# Binder substitutions against a YbaB/EbfC family protein

The target is a YbaB/EbfC DNA-binding family protein from Pseudonocardiaceae.

Target sequence: MAEPTFGFDGARTEQELERWAAGVTAKAERYQEMQRQVTGVTGTAVSRDGVVTVVVDSGGAVTDIRFTDGIRNHTGDALSRLVSETMRTAQSRITDQVAEIMRTTVGDDPATVEAVVSNYRQRFPEPEPDQRDPRRRSREDLNDDDDFGDNPFRR

Starting minibinder: DERFRFLENDFEDLFRRFERLARRFIRAARDDGDYELAEDLKEMYRDVVELYDERDNADSALEMFHFLIKLLQMLQKFVKLIKKFLRRRR

Predicted complex (target, then binder):
Amino acid sequence: MAEPTFGFDGARTEQELERWAAGVTAKAERYQEMQRQVTGVTGTAVSRDGVVTVVVDSGGAVTDIRFTDGIRNHTGDALSRLVSETMRTAQSRITDQVAEIMRTTVGDDPATVEAVVSNYRQRFPEPEPDQRDPRRRSREDLNDDDDFGDNPFRR
Amino acid sequence: DERFRFLENDFEDLFRRFERLARRFIRAARDDGDYELAEDLKEMYRDVVELYDERDNADSALEMFHFLIKLLQMLQKFVKLIKKFLRRRR
Repeated sequence: MAEPTFGFDGARTEQELERWAAGVTAKAERYQEMQRQVTGVTGTAVSRDGVVTVVVDSGGAVTDIRFTDGIRNHTGDALSRLVSETMRTAQSRITDQVAEIMRTTVGDDPATVEAVVSNYRQRFPEPEPDQRDPRRRSREDLNDDDDFGDNPFRR
Repeated sequence: DERFRFLENDFEDLFRRFERLARRFIRAARDDGDYELAEDLKEMYRDVVELYDERDNADSALEMFHFLIKLLQMLQKFVKLIKKFLRRRR
């Protein structure tokens, strides 16, 4: 007999069922605690010049954007790129918090931790390594800023 | 994704153990004449099977993990029912 038939007779079978049930309960409680903590996660980032702050919730949605008076030192294009970069950085910071929560709540299941963390990294990738000022890239302008040529009602 | 497959296998293992246990407890409850418990177990079995079928639509490790959490919540309810049954049988 390669494995015992899982039957419903005898005290040994009831002990095995109770152990399995206790294991299920313990695992469910840890995962519920993990899920509760993840729901409370936020990501926050401040731009390198300190001018822009962005806050996102655990789903990556922006919940707050704040500026200092230092914005007057930026063109509209430079500020737009700075906000976008700061937002992506805030979103990427969700992943580290989720990973820490998962290590502390379900860390005995490293495959589960890696599966969830990998998904967050795919959705919220780390920003590109900082090699250059983003404003320097915008001077070359990879997007055409084509002016209007077709709207006669523009002022 | 190897992580998705691992979660899927974990779900599958929990589901198959539940499936065997649920069938045995349904039979045992009916044999004991506890038809109300037997019907409660059958309804739970159907709900878990529906969840199992729905998990085929998961496209990511996070979605599969969400299904695993739901399964564990359902299994907690099942555990409460089997504890009730076990107390009666001594």

Every structure and binding verdict here comes from computation, not experiment.

## Ala10 and Phe75

Q: How does the starting binder, the first template, fare with alanine in place of Asp10 and phenylalanine in place of Leu75?

A: The mutant ranks far worse. In the template, Asp10 on helix 1 forms a salt bridge with target Lys27, and Leu75 on helix 3 rests against target Trp20 and Val24. The mutant cannot be placed reliably on the target, so lost charge pairing and crowding by the ring remain guesses.

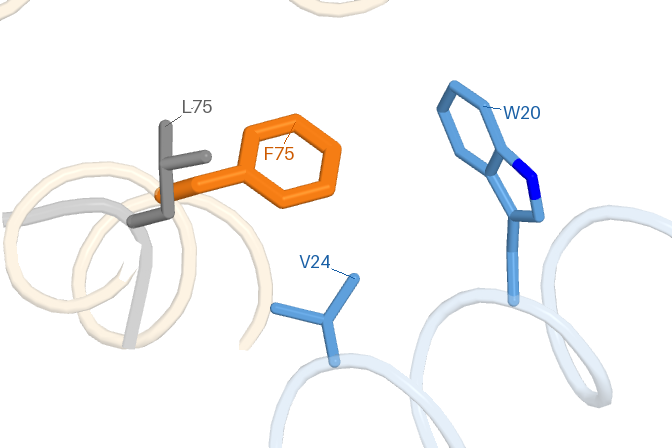
Phenylalanine in place of Leu75 near target Trp20 and Val24, with the old side chain gray, the new one orange and target residues blue. Here and below, any dashes link polar atoms that lie close in one sampled model; the text follows the consensus of the predictions, so the two can differ.

## Phe17 and Gln89

Q: What follows from phenylalanine in place of Arg17 and glutamine in place of Arg89?

A: The pair is predicted to be harmless and is not kept. Phe17 retains arginine's contact with target Trp20 and reaches target Glu3 and Pro4, while Gln89 lets go of target Phe8. The binder shifts, and gains and losses may cancel.

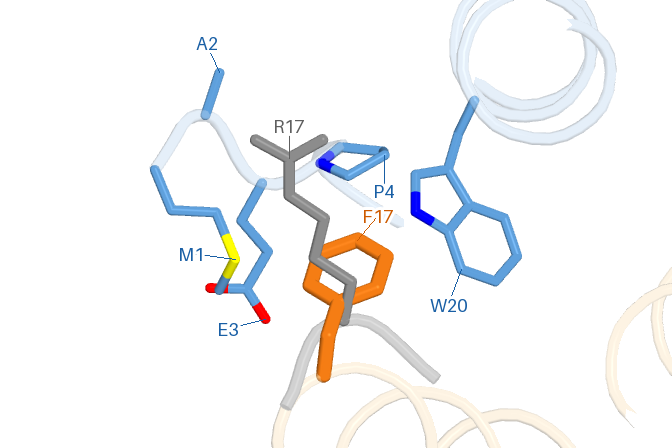
Phenylalanine in place of Arg17, with target Glu3, Pro4 and Trp20.

## Tyr10 and Tyr65

Q: How does the binder respond to tyrosine in place of both Asp10 and Phe65?

A: It ranks worse, so the template stands. Tyr10 lies against target Lys27 without the salt bridge. On helix 3, Tyr65 keeps phenylalanine's neighbors, target Tyr31, Met34, Thr112 and Val116, but binder Ile69 loses target Gln35. A hydroxyl may suit this largely nonpolar patch poorly.

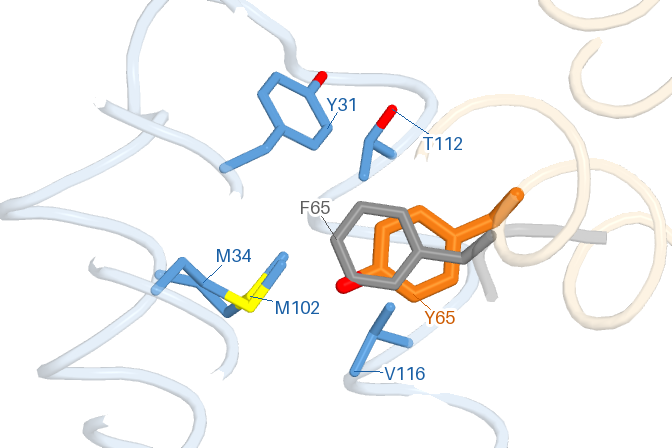
Tyrosine in place of Phe65, among target Tyr31, Met34, Thr112 and Val116.

## Tyr10 and Tyr86

Q: What about tyrosine in place of both Asp10 and Leu86?

A: The ranking hardly moves, and neither is kept. Tyr10 again trades the salt bridge for packing. Whereas Leu86 only grazes target Phe8, Tyr86 meets target Glu14 and Leu17 and hydrogen-bonds to the target's Gly7 backbone. This casts suspicion on Tyr65 in the previous mutant, unless Tyr86 is offsetting a cost from Tyr10.

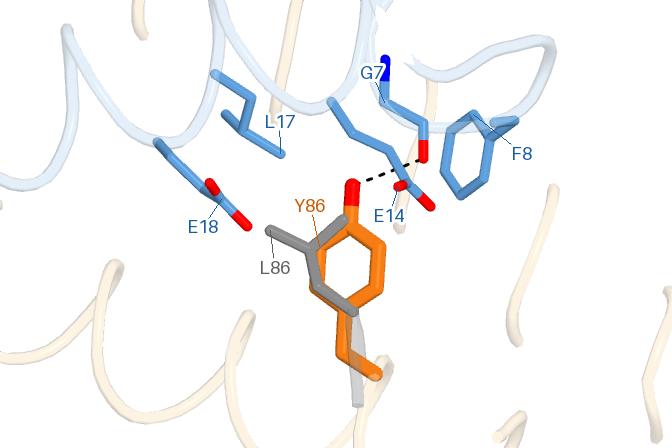
Tyrosine in place of Leu86, with target Gly7, Phe8, Glu14 and Leu17.

## Phe14 and Pro17

Q: How does helix 1 take phenylalanine in place of Leu14 and proline in place of Arg17?

A: The pair is predicted to be helpful, and this mutant becomes the template. Leu14 has no stable partner, but Phe14 lies on target Gly23, Val24 and Lys27 and makes a backbone hydrogen bond to target Trp20. Pro17 preserves packing on that tryptophan. The larger ring plausibly covers unused surface, although proline may also contribute.

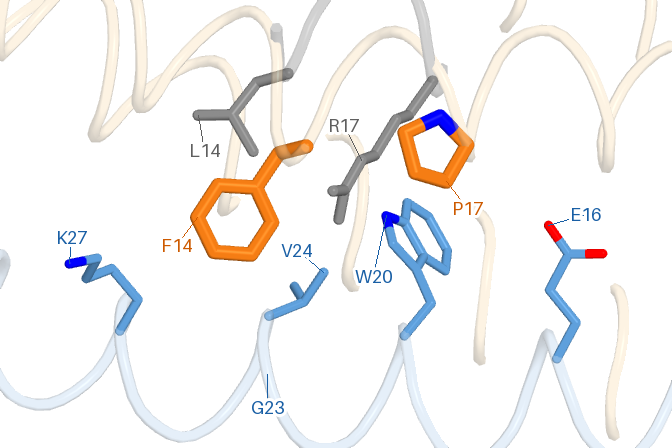
Phenylalanine in place of Leu14 and proline in place of Arg17, with target Trp20, Gly23, Val24 and Lys27.

## Leu24, Glu59 and Met89

Q: What comes of leucine in place of Arg24, glutamate in place of Asp59 and methionine in place of Arg89?

A: Together they are predicted to be harmless, and the template stays. Leu24 still touches target Thr13 but gives up arginine's hydrogen bond to it and salt bridge to target Glu16. Met89 loses target Thr5, and loop position 59 has no steady partner either way. These polar links seem dispensable, though a new salt bridge from binder Arg90 to target Glu14 may compensate.

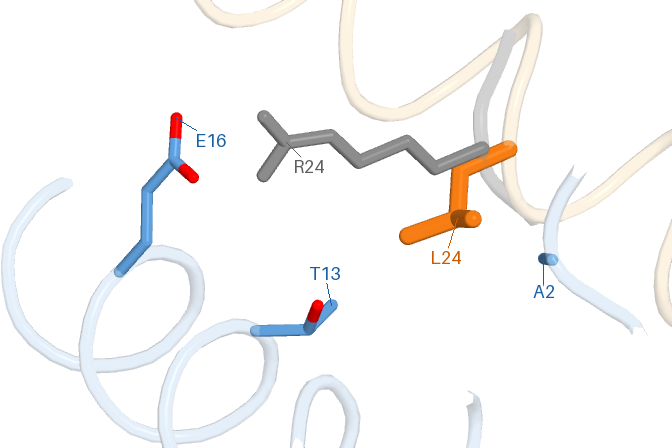
Leucine in place of Arg24, with target Thr13 and Glu16.

## Ile75, Asp77 and Arg83

Q: How does helix 3 fare with isoleucine in place of Leu75, aspartate in place of Lys77 and arginine in place of Lys83?

A: This mutant ranks better and takes over as template. Ile75 keeps target Trp20 and Val24, Arg83 keeps the salt bridge to target Glu18, and position 77 still lacks a stable contact. The binder shifts, bringing its Leu21 and Arg24 onto target Phe6. With their own partners unchanged, no single substitution explains the gain.

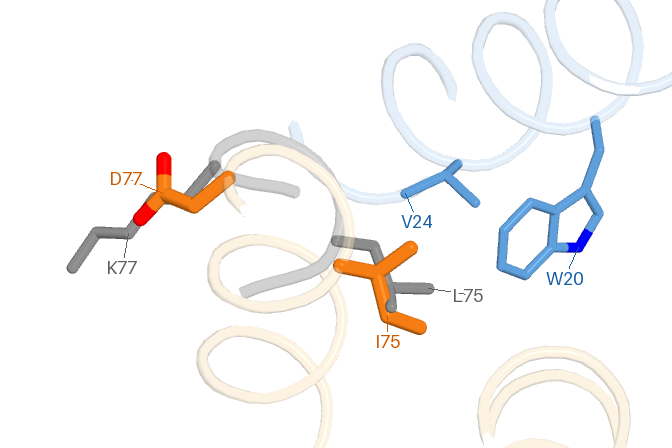
Isoleucine in place of Leu75 and aspartate in place of Lys77, with target Trp20 and Val24.

## Pro6 and Leu10

Q: What is the effect of proline in place of Phe6 and leucine in place of Asp10?

A: Predicted to be helpful, both enter the template. Pro6 keeps target Ala111 and Ala115 but releases Thr112. Asp10 pairs with target Lys27 and hydrogen-bonds to target Tyr31, yet sits near the target's negatively charged Asp109. Leu10 simply packs on Tyr31. Relief of repulsion may outweigh the lost bonds, but proline's share is unknown.

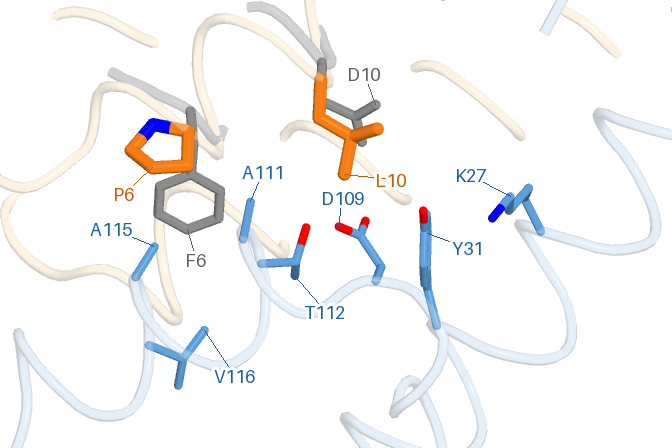
Proline in place of Phe6 and leucine in place of Asp10, with target Lys27, Tyr31, Asp109, Ala111 and Ala115.

## Phe21 and Tyr24

Q: How does the binder fare with phenylalanine in place of Leu21 and tyrosine in place of Arg24?

A: It ranks level with the template, which is retained. Phe21 adds target Thr13 and Glu16 to leucine's partners, Phe6, Leu17 and Trp20. Tyr24 rests on target Thr13, abandoning arginine's hydrogen bond to the target's Phe6 backbone. Broader contact need not improve a design.

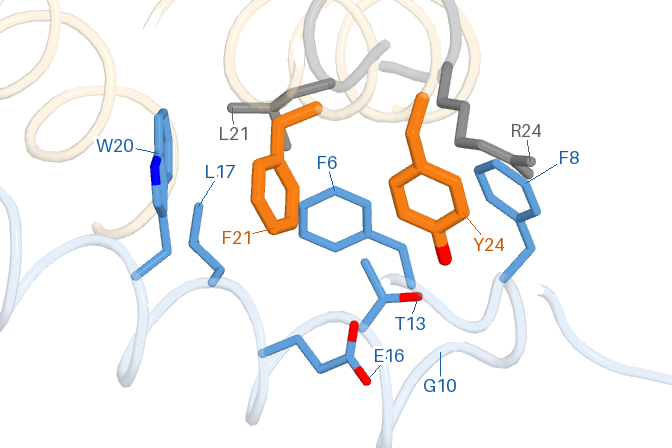
Phenylalanine in place of Leu21 and tyrosine in place of Arg24, with target Phe6, Thr13, Glu16, Leu17 and Trp20.

## Trp62 and Ile65

Q: What happens with tryptophan in place of Leu62 and isoleucine in place of Phe65?

A: The exchange is predicted to be harmless and is set aside. Leu62 touches target Val38 and Tyr120; Trp62 leaves Tyr120 and spreads onto target Met34, Gln35 and Val116. The smaller Ile65 loses Val116, so one side chain may be covering for the other.

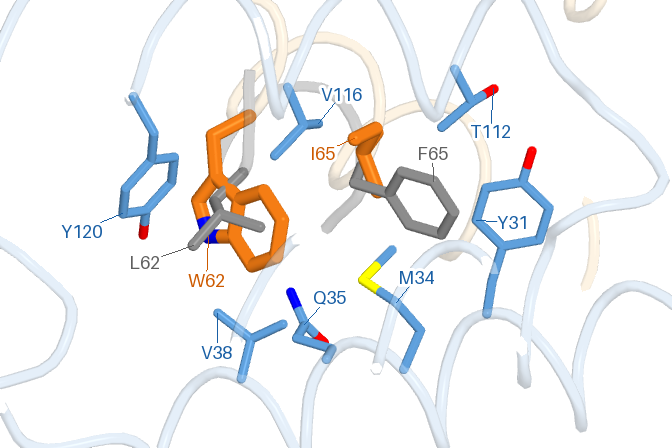
Tryptophan in place of Leu62 and isoleucine in place of Phe65, with target Met34, Val38, Val116 and Tyr120.

## Phe10 and Ile17

Q: What results from phenylalanine in place of Leu10 and isoleucine in place of Pro17?

A: The pair is predicted to be very harmful and is dropped. Phe10 adds target Lys27 to its Tyr31 contact. Ile17 keeps target Trp20 but loses Pro4, and binder Arg20 loses its salt bridge to target Glu3. Weaker modelled hold on the target's N-terminal loop could contribute, but the contacts hardly explain so large a fall.

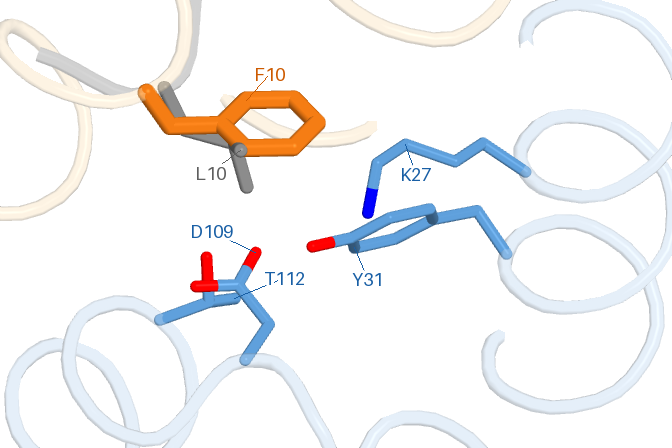
Phenylalanine in place of Leu10, with target Lys27, Tyr31 and Asp109.

## Gln3 and Phe21

Q: How does the template compare with a mutant carrying glutamine in place of Arg3 and phenylalanine in place of Leu21?

A: They rank about equally, so nothing is carried forward. Loop position 3 only brushes the target with either residue. Phe21 keeps target Leu17 and Trp20 while exchanging Phe6 for Glu16. Again the ring appears tolerated without clear benefit.

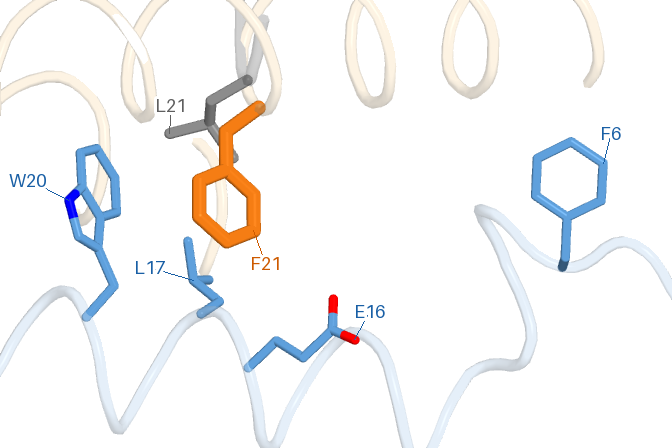
Phenylalanine in place of Leu21, with target Phe6, Glu16, Leu17 and Trp20.

## Ala60, Ser69 and Met83

Q: What follows from alanine in place of Ser60, serine in place of Ile69 and methionine in place of Arg83?

A: The mutant ranks far worse and is discarded. Loop position 60 remains peripheral. Ile69 covers target Tyr31, Gln32 and Gln35, whereas small, polar Ser69 merely skims Gln32. Met83 packs on target Glu14, Leu17 and Glu18 but cannot form the salt bridge. Binder Leu72 also loses target Tyr31. Lost packing and lost charge are both plausible causes.

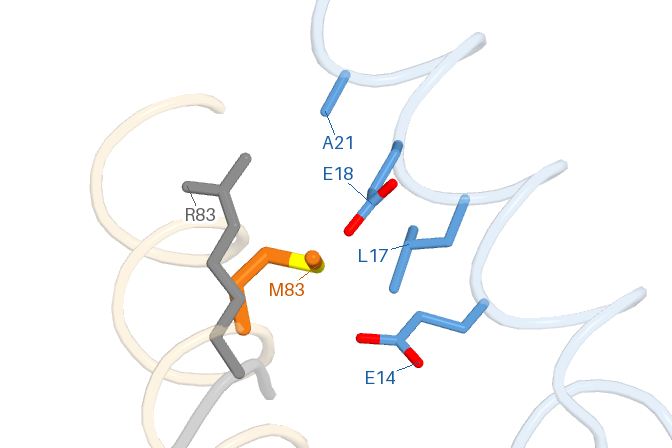
Methionine in place of Arg83, with target Glu14, Leu17 and Glu18.

## Asp62 and Tyr83

Q: How does the binder take aspartate in place of Leu62 and tyrosine in place of Arg83?

A: These substitutions are predicted to be very harmful, leaving the template unchanged. Asp62 hydrogen-bonds to target Tyr120 but forfeits leucine's packing there and on Val38. Tyr83 replaces the salt bridge to target Glu18 with packing and a hydrogen bond to its backbone. Charge on a nonpolar patch is probably costly, as may be losing the charge at 83.

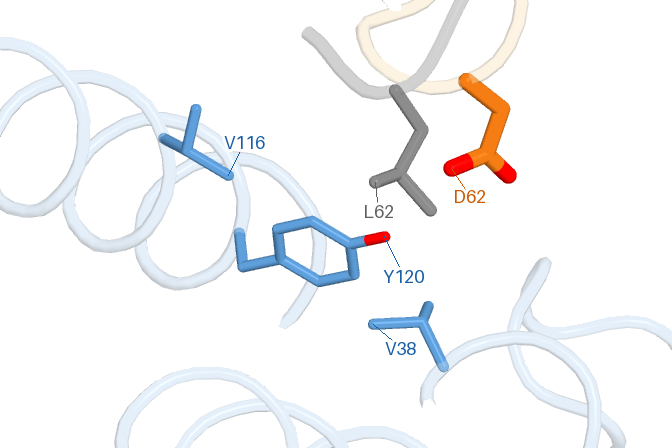
Aspartate in place of Leu62, with target Val38, Val116 and Tyr120.

## Trp14 and Lys83

Q: What comes of tryptophan in place of Phe14 and lysine in place of Arg83?

A: This ranks worse than the template, which stays. Trp14 keeps target Val24 and Lys27, and Lys83 still pairs with target Glu18. However, binder Pro6 loses target Ala111, and binder Leu10 loses target Tyr31. The bulkier ring may displace helix 1, though lysine could share the blame.

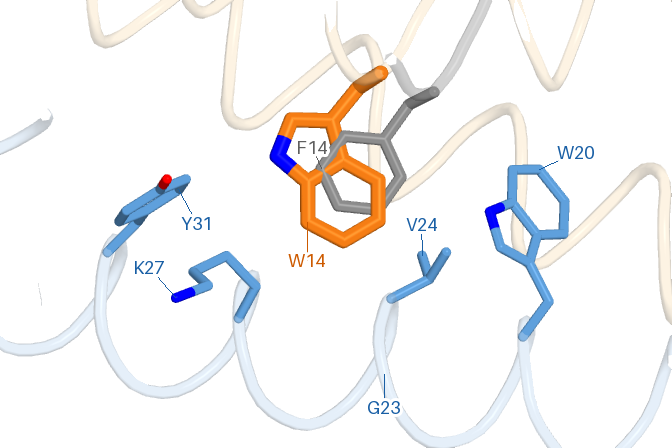
Tryptophan in place of Phe14, with target Trp20, Val24, Lys27 and Tyr31.

## What the predictions favor

The best design carries Pro6, Leu10, Phe14, Pro17, Ile75, Asp77 and Arg83. It ranks far better than the start, with a confidently predicted interface.

Final sequence: DERFRPLENLFEDFFRPFERLARRFIRAARDDGDYELAEDLKEMYRDVVELYDERDNADSALEMFHFLIKLLQMIQDFVKLIRKFLRRRR

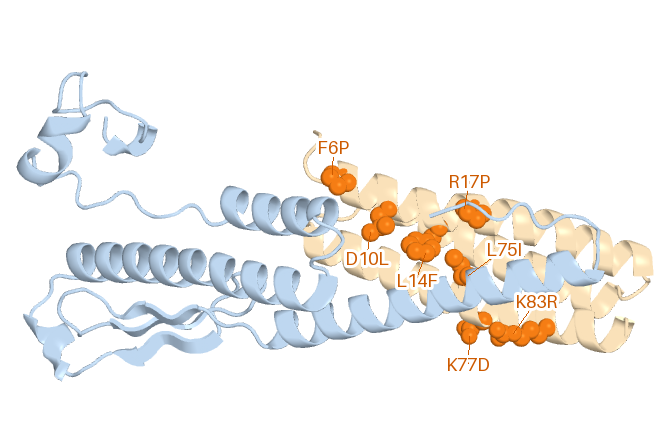
The final complex, with the target pale blue, the binder pale orange and side chains that differ from the start as orange spheres.

The predictions favor a mostly nonpolar face built from two helices, although every preference rests on combined substitutions. On binder helix 1, Leu10 covers target Tyr31, Phe14 covers Val24 and Lys27, and Pro17 and Leu21 meet Trp20. On helix 3, Leu62 needs nonpolar bulk for target Val38 and Tyr120, while Phe65, Ile69 and Leu72 surround target Tyr31. Aliphatic Ile75 suits target Trp20 and Val24, and positively charged Arg83 suits target Glu18. Binder positions 3, 24, 59 and 89 appear more forgiving.

The models argue against charge at binder position 62, a small polar residue at 69 and an uncharged one at 83. They also suggest caution with tryptophan at 14, tyrosine at 65, phenylalanine at 75, and Phe10 combined with Ile17.